# Side-chain changes in an antibody Fv against a Syntrophus DUF234 protein

A phenylalanine on a helix, met by a cluster of light-chain tyrosines, marked the site on the target, a DUF234 domain-containing protein from unclassified Syntrophus. All structures were modelled, and the effect of each change was judged by computation rather than measured.

Target sequence: MWIAETFDQFVAAAYEEVCREKCFSLMKEGRMAFTAIGRWWDRNEEADIVALDEEGGTAWFGECKWSRNKVGIDVYEDLVRKAGLVTWRAGVRRDRFILFSRSGFTEAMTARALQDGVLLK

Starting Fv: VH: EVQLVESGGGLVQPGGSLRLSCAASGFTLSDSSVHWVRQAPGKGLEWVASITTYSGSTSYADSVKGRFTISADTSKNTAYLQMNSLRAEDTAVYYCARELVLEGSNIELFSRIYWGQGTLVTVSS VL: DIQMTQSPSSLSASVGDRVTITCRASQSIDRYGFAWYQQKPGKAPKLLIYSAMYLQSGVPSRFSGSRSGTDFTLTISSLQPEDFATYYCQQYRDGLPWTFGQGTKVELK

Backbone model:
């Protein structure tokens, strides 16, 4: 139990790097565009991925979840809230969202992603 | 489209002065660090100076300290390099380059560097 | 200051050859702040590879970049006539000054 929790935390940190590499792959495929990529934080909060497309005026926000549990709407809605704290071209940019999950997504999140145009990976 | 266009190069005698301009389009300089990089004939690339636009913080290579001054005018979306007391060894093509740098410490980004096409400065008697 | 040491300083090659250029950083650096440039006489440096591994838009797929520790590698899988040029590496994230390798001139054999 302890070993499983420690291993999952270690892999979760490496998983964020894998997710960023996937973003570059998605850009090569024409499904994302960005000129800068990194992360955001504020006190005790983080968004794992921020990717800015300066030419197209789009900001991408992403979360990378290495969890045994499926990713639900709560993760997405929290990411939308955090995106509202990022000041780069606030009010005039287009926001896009991407979620990465070890264990997949709830049916509710999948339906919401179709509705909102969220990329699920 | 992101573009940087340098201008103001030319022929000048040793001890003279020139002001180079770096006009930006397709992005705002307010979220940038602007850098000048030069290349002497037949030589490699040498970093010269930089300014982080939102803070006004500047840095200079030892070879130009006290003689060159970098500045930015965000209302004109243009950075400048004032070059005084020019020497023959300052002869080079001068490029401006831009890195995305946002105000504050709450976001960490890695951006590609955009380069201009360069302007030639020749210091010769 | 971080030193960037390229090898070789020059090489001669034929069209179709595989070409490998190495750039070694004097200390550990962030790969996202590492780039490869191509420069032809009388022209500005052209970005080929950013973040050590990713092709700039419009760069042919025969170019690739990789990293192992402090060693960064540019590979041209099958050299073409337009690839005869000088190649530079750069670091720009791990402090000022920005530092460049001294260049590698690729010439027709």
């Amino acid at each position: 139990m302890w070993i499983a929790e420690t291993f999952d935390q270690f892999v979760a940190a490496a998983y964020e790097e894998v997710c960023r590499e996937k973003c570059f792959s998605l850009m090569k495929e024409g499904r994302m565009a960005f000129t800068a990529i990194g992360r955001w934080w504020d006190r005790n909060e983080e968004a794992d991925i921020v990717a800015l497309d300066e030419e197209g005026g789009t900001a991408w926000f992403g979360e990378c979840k290495w969890s045994r549990n499926k990713v639900g709407i709560d993760v997405y809605e929290d990411l939308v809230r955090k995106a509202g704290l990022v000041t780069w071209r606030a009010g005039v940019r287009r926001d896009r969202f991407i979620l990465f999950s070890r264990s997949g997504f709830t049916e509710a999140m999948t339906a919401r992603a179709l509705q909102d145009g969220v990329l699920l990976k | 489209e992101v573009q940087l266009v340098e201008s103001g190069g030319g022929l000048v005698q040793p001890g003279g002065s020139l002001r180079l301009s770096c006009a930006a389009s397709g992005f705002t300089l307010s979220d940038s660090s602007v850098h000048w990089v030069r290349q002497a004939p037949g030589k490699g690339l040498e970093w010269v100076a930089s300014i982080t636009t939102y803070s006004g913080s500047t840095s200079y290579a030892d070879s130009v300290k006290g003689r060159f001054t970098i500045s930015a005018d965000t209302s004109k979306n243009t950075a400048y390099l004032q070059m005084n007391s020019l020497r023959a060894e300052d002869t080079a093509v001068y490029y401006c380059a831009r890195e995305l740098v946002l105000e504050g410490s709450n976001i960490e980004l890695f951006s590609r560097i955009y380069w201009g096409q360069g302007t030639l400065v020749t210091v010769s008697s | 200051d971080i030193q960037m040491t390229q090898s070789p300083s020059s090489l001669s090659a034929s069209v179709g050859d595989r070409v490998t250029i190495t750039c070694r950083a004097s200390q550990s650096i962030d790969r996202y702040g590492f780039a490869w440039y191509q420069q032809k006489p009388g022209k500005a440096p052209k970005l080929l590879i950013y973040s050590a591994m990713y092709l700039q838009s419009g760069v042919p797929s025969r170019f690739s970049g990789s990293r192992s520790g402090t060693d960064f590698t540019l590979t041209i899988s099958s050299l073409q006539p337009e690839d005869f040029a000088t190649y530079y590496c750069q670091q720009y994230r791990d402090g000022l000054p920005w530092t460049f390798g001294q260049g590698t001139k690729v010439e027709l054999k």

Binder residues are labelled heavy or light and numbered sequentially along each chain; unlabelled residues belong to the target. In the starting model, heavy Asn106, Glu108, Phe110 and Arg112 of CDR-H3 paired backbone to backbone with target Trp41, Arg39, Ile37 and Thr35, respectively. The light chain met helical Glu17, Glu21 and Phe24. Each step was made on the running best and compared with it, and only predicted gains were carried forward.

## Step 1. Heavy aspartate 31 to glutamate

Heavy Asp31, in CDR-H1, lay near the like charge of Glu54. Lengthening it left predicted binding about the same. The glutamate hydrogen-bonded to Trp88 and formed a salt bridge with Arg89, but it remained near Glu54, which may have limited any benefit.

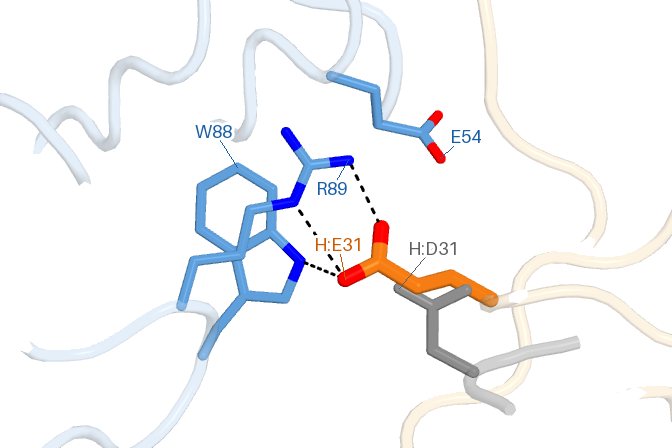
Heavy aspartate 31 to glutamate (old side chain gray, new orange), with target Glu54, Trp88 and Arg89 in blue. Here and below, any dashes link polar atoms that lie close in one sampled model; the discussion ignores those that don't recur across predictions.

## Step 2. Heavy arginine 98 to valine and heavy tyrosine 114 to tryptophan

At the base of CDR-H3, heavy Arg98 formed a salt bridge with Glu54, while heavy Tyr114 grazed Thr35, Glu54 and Glu55. The variant was predicted to bind worse. The valine had no lasting contact, the tryptophan lay against Thr35, and the pose shifted, taking heavy Leu109 off Val50 and Leu52. The lost salt bridge was a plausible cause, though not isolated.

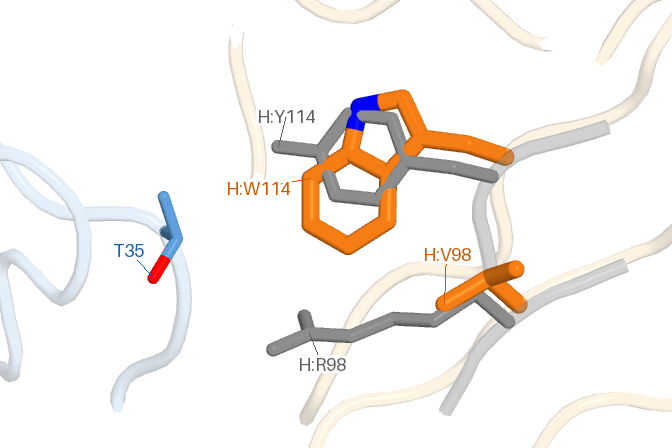
Heavy arginine 98 to valine and tyrosine 114 to tryptophan with target Thr35, the old binder overlaid on the new pose.

## Step 3. Heavy leucine 100 to valine and heavy leucine 102 to methionine

These CDR-H3 leucines rested against Glu54 and Trp88, respectively. The predicted effect of replacing both was negative. The valine touched Ala36 instead, the methionine reached Leu52 as well as Trp88, and heavy Leu109 left Val50. These contacts did not clearly explain the result.

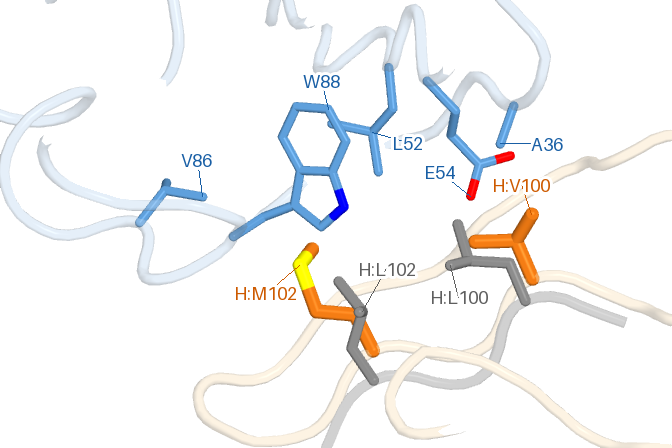
Heavy leucine 100 to valine and leucine 102 to methionine, with target Ala36, Leu52, Glu54 and Trp88.

## Step 4. Heavy leucine 102 to lysine and heavy arginine 112 to aspartate

Heavy Leu102 leaned on Trp88, and heavy Arg112 shared a backbone hydrogen bond with Thr35. A large predicted loss followed, and the binder could not be placed reliably. Lysine may have suited the nonpolar contact poorly, or the charge reversal may have been unfavorable near an acidic surface.

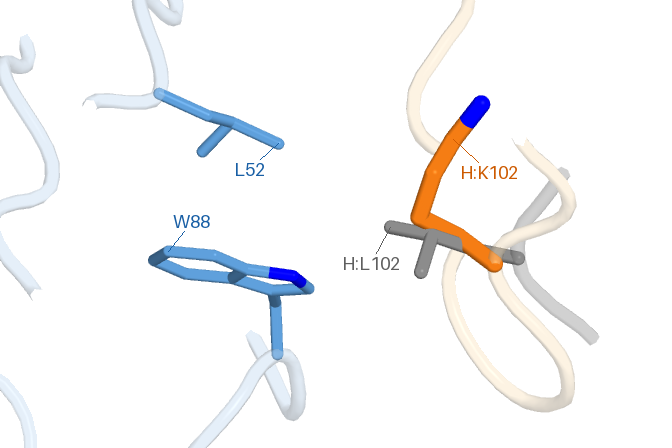
Heavy leucine 102 to lysine, with target Leu52 and Trp88.

## Step 5. Light methionine 53 to phenylalanine

Light Met53, in CDR-L2, had no consistent contact with the target. The predicted effect was neutral. Phenylalanine found no partner either, suggesting that this position lay outside the interface.

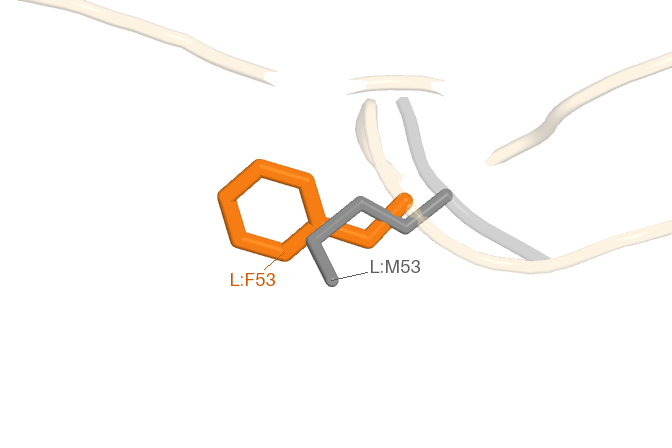
Light methionine 53 to phenylalanine, with no target residue near enough to draw.

## Step 6. Heavy arginine 112 to glutamine and light tyrosine 54 to valine

Heavy Arg112 paired with the Thr35 backbone, and light Tyr54, in CDR-L2, sat against Phe24. Predicted binding was essentially unchanged. The glutamine only brushed Thr35, while the valine still met Phe24. Apparently neither this positive charge nor this aromatic ring was essential.

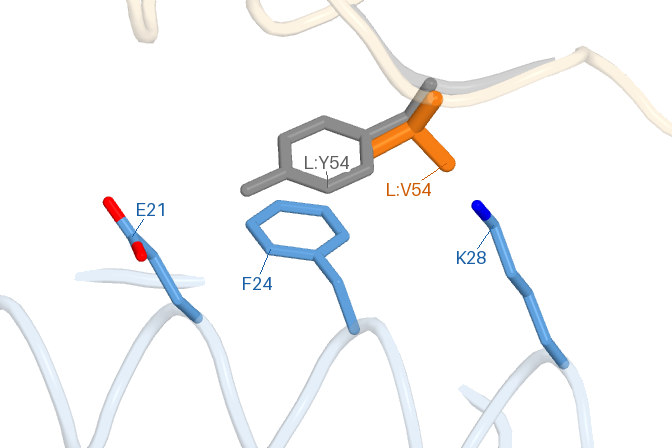
Light tyrosine 54 to valine, with target Glu21, Phe24 and Lys28.

## Step 7. Heavy phenylalanine 27 to tyrosine and heavy arginine 98 to glycine

Heavy Phe27, in CDR-H1, scarcely reached Glu54, the salt-bridge partner of heavy Arg98. This variant was expected to be a much weaker binder. No dependable pose emerged. As in step 2, removal of the arginine was the likelier cause, and glycine may also have loosened the base of the loop.

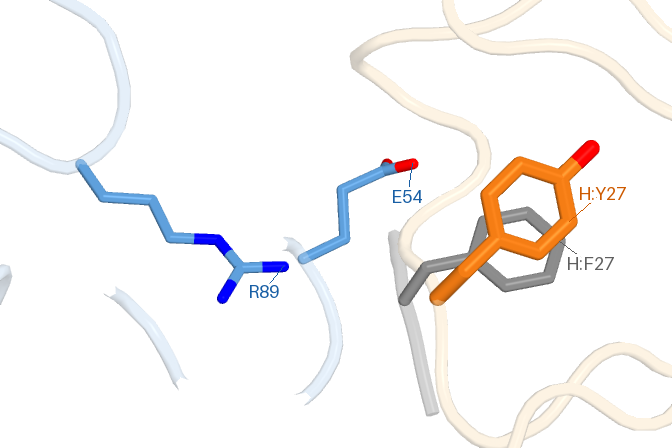
Heavy phenylalanine 27 to tyrosine, overlaid on the earlier pose with target Glu54 and Arg89.

## Step 8. Heavy leucine 100 to methionine and light tyrosine 32 to phenylalanine

Heavy Leu100 touched Glu54; light Tyr32, in CDR-L1, hydrogen-bonded to Glu17 and contacted Phe24. The variant was predicted to bind about as well as the running best. The methionine added Leu52, which heavy Leu109 gave up along with Val50, and the phenylalanine merely skimmed Arg20. New packing may have offset the lost contacts.

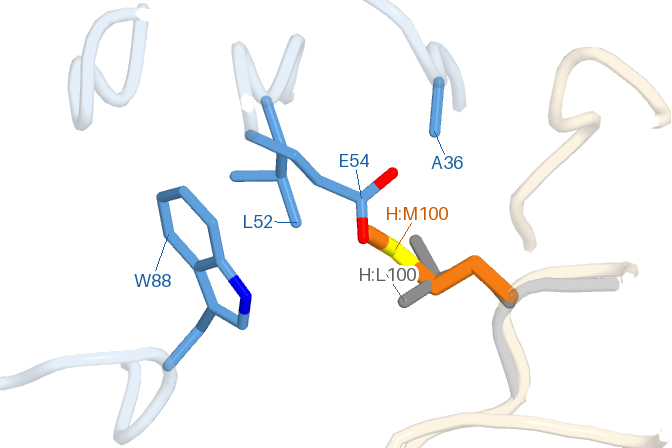
Heavy leucine 100 to methionine, with target Ala36, Leu52, Glu54 and Trp88.

## Step 9. Heavy arginine 98 to phenylalanine and light tyrosine 54 to valine

Heavy Arg98 countered the charge of Glu54, and light Tyr54 lay on Phe24. The predicted effect was strongly negative, leaving the pose uncertain. Because the same valine had been tolerated in step 6, the missing arginine was again the main suspect.

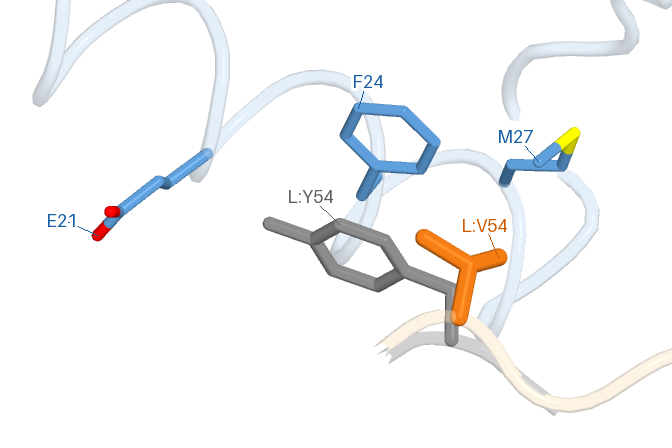
Light tyrosine 54 to valine, overlaid on the earlier pose with target Glu21, Phe24 and Met27.

## Step 10. Heavy isoleucine 107 to leucine and light tyrosine 54 to histidine

Heavy Ile107, in CDR-H3, contacted Val50, and light Tyr54 contacted Phe24. The variant was predicted to bind better and replaced the starting design as the running best. The leucine touched both Trp40 and Val50. The histidine kept Phe24 and hydrogen-bonded to Glu21, as light Tyr32 now did too. A compact polar ring plausibly suited these neighboring acidic and aromatic groups, although this step alone could not apportion credit.

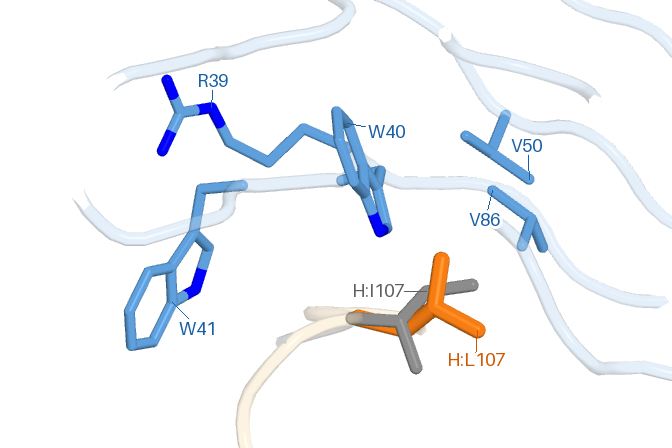
Heavy isoleucine 107 to leucine, with target Trp40, Val50 and Val86.

## Step 11. Heavy leucine 100 to isoleucine and light tyrosine 32 to arginine

Heavy Leu100 lay against Glu54, while light Tyr32 hydrogen-bonded to Arg20 and Glu21 and packed against Arg20 and Phe24. Neither a gain nor a loss was predicted. The isoleucine moved to Ala36, and the arginine found no stable partner. A new salt bridge between heavy Glu108 and target Arg39 may have compensated.

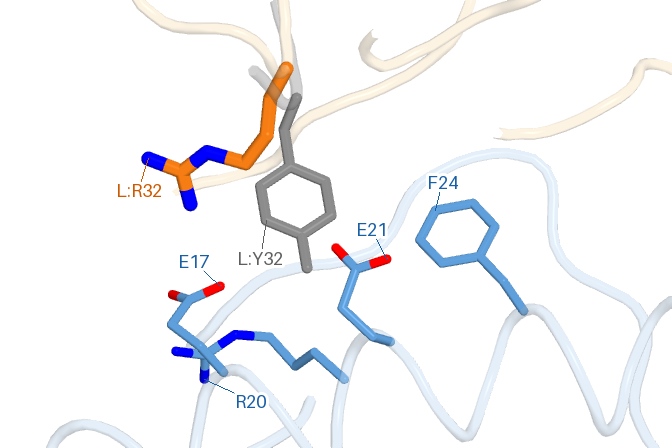
Light tyrosine 32 to arginine, with target Glu17, Arg20, Glu21 and Phe24.

## Step 12. Heavy leucine 107 to methionine

Heavy Leu107 sat against Trp40 and Val50. The change made little predicted difference. Methionine kept both partners, suggesting that this hydrophobic patch accepted more than one side-chain shape.

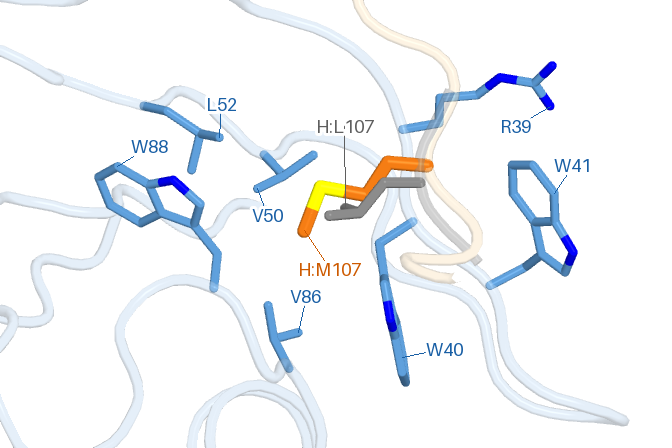
Heavy leucine 107 to methionine, with target Trp40, Val50, Leu52 and Val86.

## Step 13. Heavy leucine 109 to histidine

Heavy Leu109, in CDR-H3, covered Ala36, Ile37, Gly38, Val50 and Leu52. Predicted binding held roughly level. Histidine retained only Gly38, but heavy Ser105 gained a hydrogen bond to Trp40 and heavy Leu107 reached Gly38. This stretch may have depended more on backbone pairing than on that one side chain.

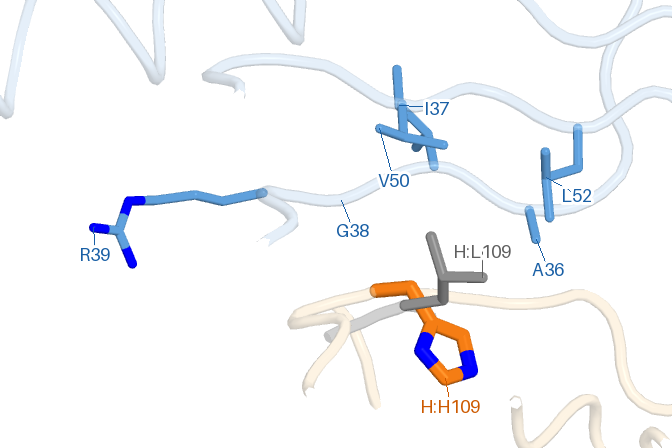
Heavy leucine 109 to histidine, with target Ala36, Ile37, Gly38, Val50 and Leu52.

## Step 14. Heavy leucine 107 to isoleucine

Heavy Leu107, against Trp40 and Val50, was returned to the starting residue. The predicted effect was negligible, so leucine stayed. Isoleucine touched the same pair. Since this variant differed from the start only by light His54, the histidine probably supplied most of the predicted gain in step 10.

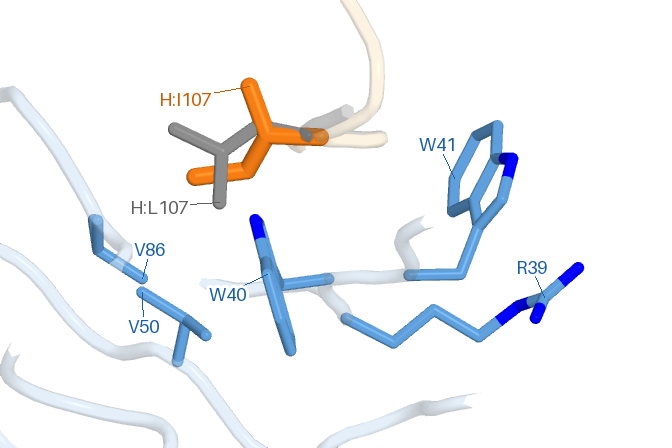
Heavy leucine 107 to isoleucine, with target Trp40, Val50 and Val86.

## Step 15. Heavy glycine 104 to aspartate

Heavy Gly104, in CDR-H3, made no persistent contact with the target. Aspartate brought a predicted gain and was carried forward. It hydrogen-bonded to Thr87, while heavy Asn106 gained packing against Trp40, heavy Leu107 reached Val86, and heavy Glu108 formed a salt bridge with Arg39. A short hydrogen-bond acceptor may have tethered CDR-H3 to the target loop and settled its neighbors.

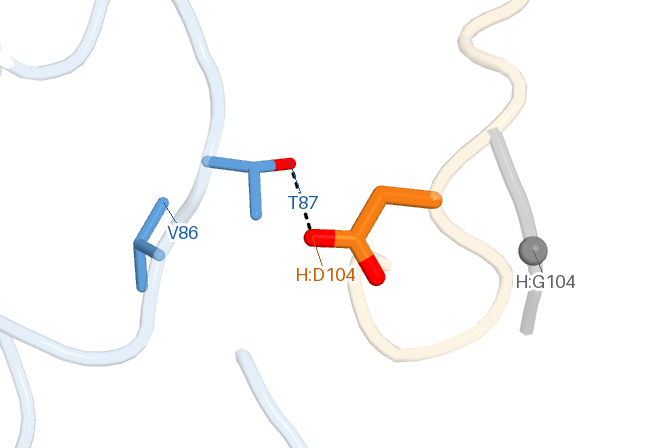
Heavy glycine 104 to aspartate, with target Val86 and Thr87.

## Step 16. Heavy phenylalanine 110 to tyrosine and light histidine 54 to valine

Heavy Phe110 paired with the Ile37 backbone, and light His54 engaged Glu21 and Phe24. The variant was predicted to bind far worse, and its placement was too uncertain to assign contacts. Valine could not have kept the histidine's hydrogen bond, and the added hydroxyl may have crowded the interface. The tolerance of valine in step 6 cast suspicion on the tyrosine, but neither change was tested alone.

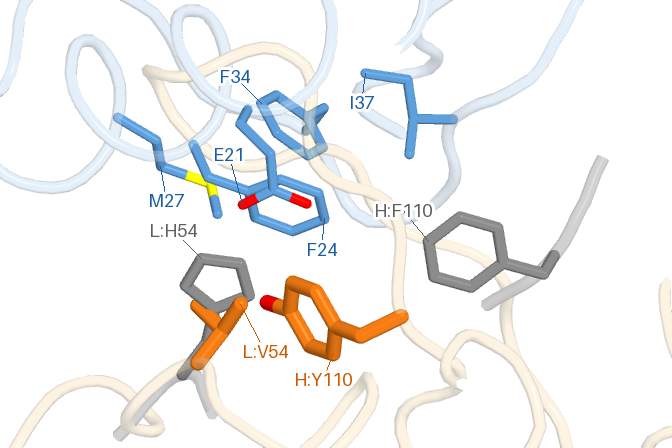
Heavy phenylalanine 110 to tyrosine and light histidine 54 to valine, overlaid on the earlier pose with target Glu21, Phe24 and Ile37.

## Step 17. Heavy aspartate 31 to glutamate and heavy leucine 102 to proline

Heavy Asp31 now just reached Trp88, against which heavy Leu102 rested. The variant was expected to be a stronger binder and became the running best. The glutamate, though near Glu54, hydrogen-bonded to Trp88, formed a salt bridge with Arg89 and packed against both. Proline kept the Trp88 contact, and heavy Asp104 gained a hydrogen bond to the Thr87 backbone. Glutamate alone had been neutral in step 1, so stiffening by proline or the intervening changes may have mattered.

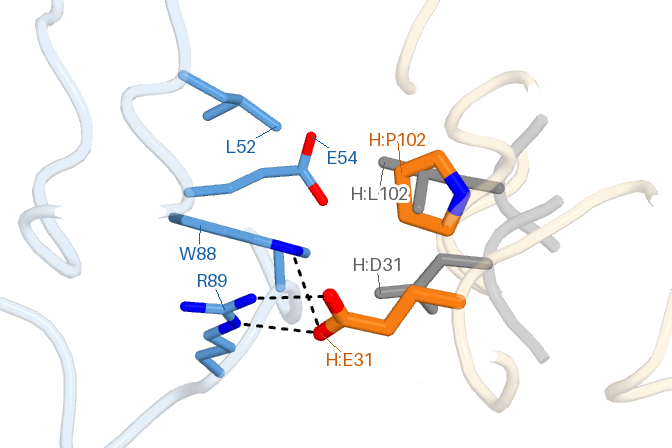
Heavy aspartate 31 to glutamate and leucine 102 to proline, with target Leu52, Glu54, Trp88 and Arg89.

## The resulting design

The overall best carried heavy Glu31, Pro102, Asp104 and Leu107, together with light His54. It was predicted to bind far better than the start, with a confidently modelled interface.

Final Fv: VH: EVQLVESGGGLVQPGGSLRLSCAASGFTLSESSVHWVRQAPGKGLEWVASITTYSGSTSYADSVKGRFTISADTSKNTAYLQMNSLRAEDTAVYYCARELVPEDSNLELFSRIYWGQGTLVTVSS VL: DIQMTQSPSSLSASVGDRVTITCRASQSIDRYGFAWYQQKPGKAPKLLIYSAMHLQSGVPSRFSGSRSGTDFTLTISSLQPEDFATYYCQQYRDGLPWTFGQGTKVELK

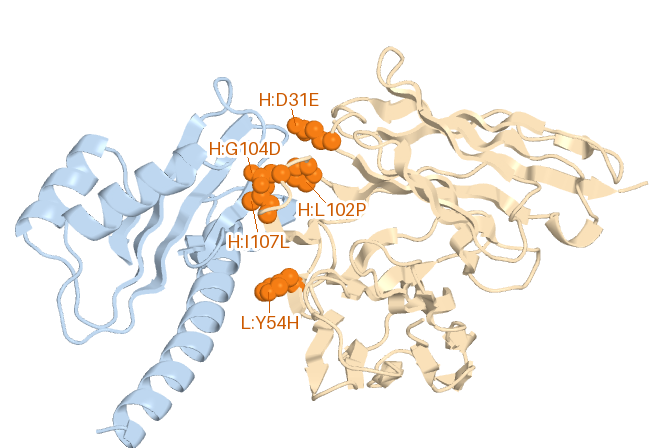
The final complex, with the target pale blue, the binder pale orange and the side chains that differ from the start as orange spheres.

## What the predictions favored

The predictions favored a CDR-H3 paired along the target backbone from Thr35 to Trp41, with arginine at heavy 98 facing Glu54. Heavy 107 accepted leucine, isoleucine or methionine against Trp40 and Val50. The loop from Thr87 to Arg89 was best met by aspartate at heavy 104, joined by the combination of glutamate at heavy 31 and proline at heavy 102. At the helix, the preferred residue at light 54 was histidine, able both to contact Phe24 and to hydrogen-bond to Glu21. Light 32, light 53 and heavy 109 tolerated the replacements tried.

The models argued most consistently against removing heavy Arg98, since every variant lacking it was predicted to bind worse, though each carried a second change. They also disfavored three pairs whose members were not separated: heavy Val100 with heavy Met102, heavy Lys102 with heavy Asp112, and heavy Tyr110 with light Val54.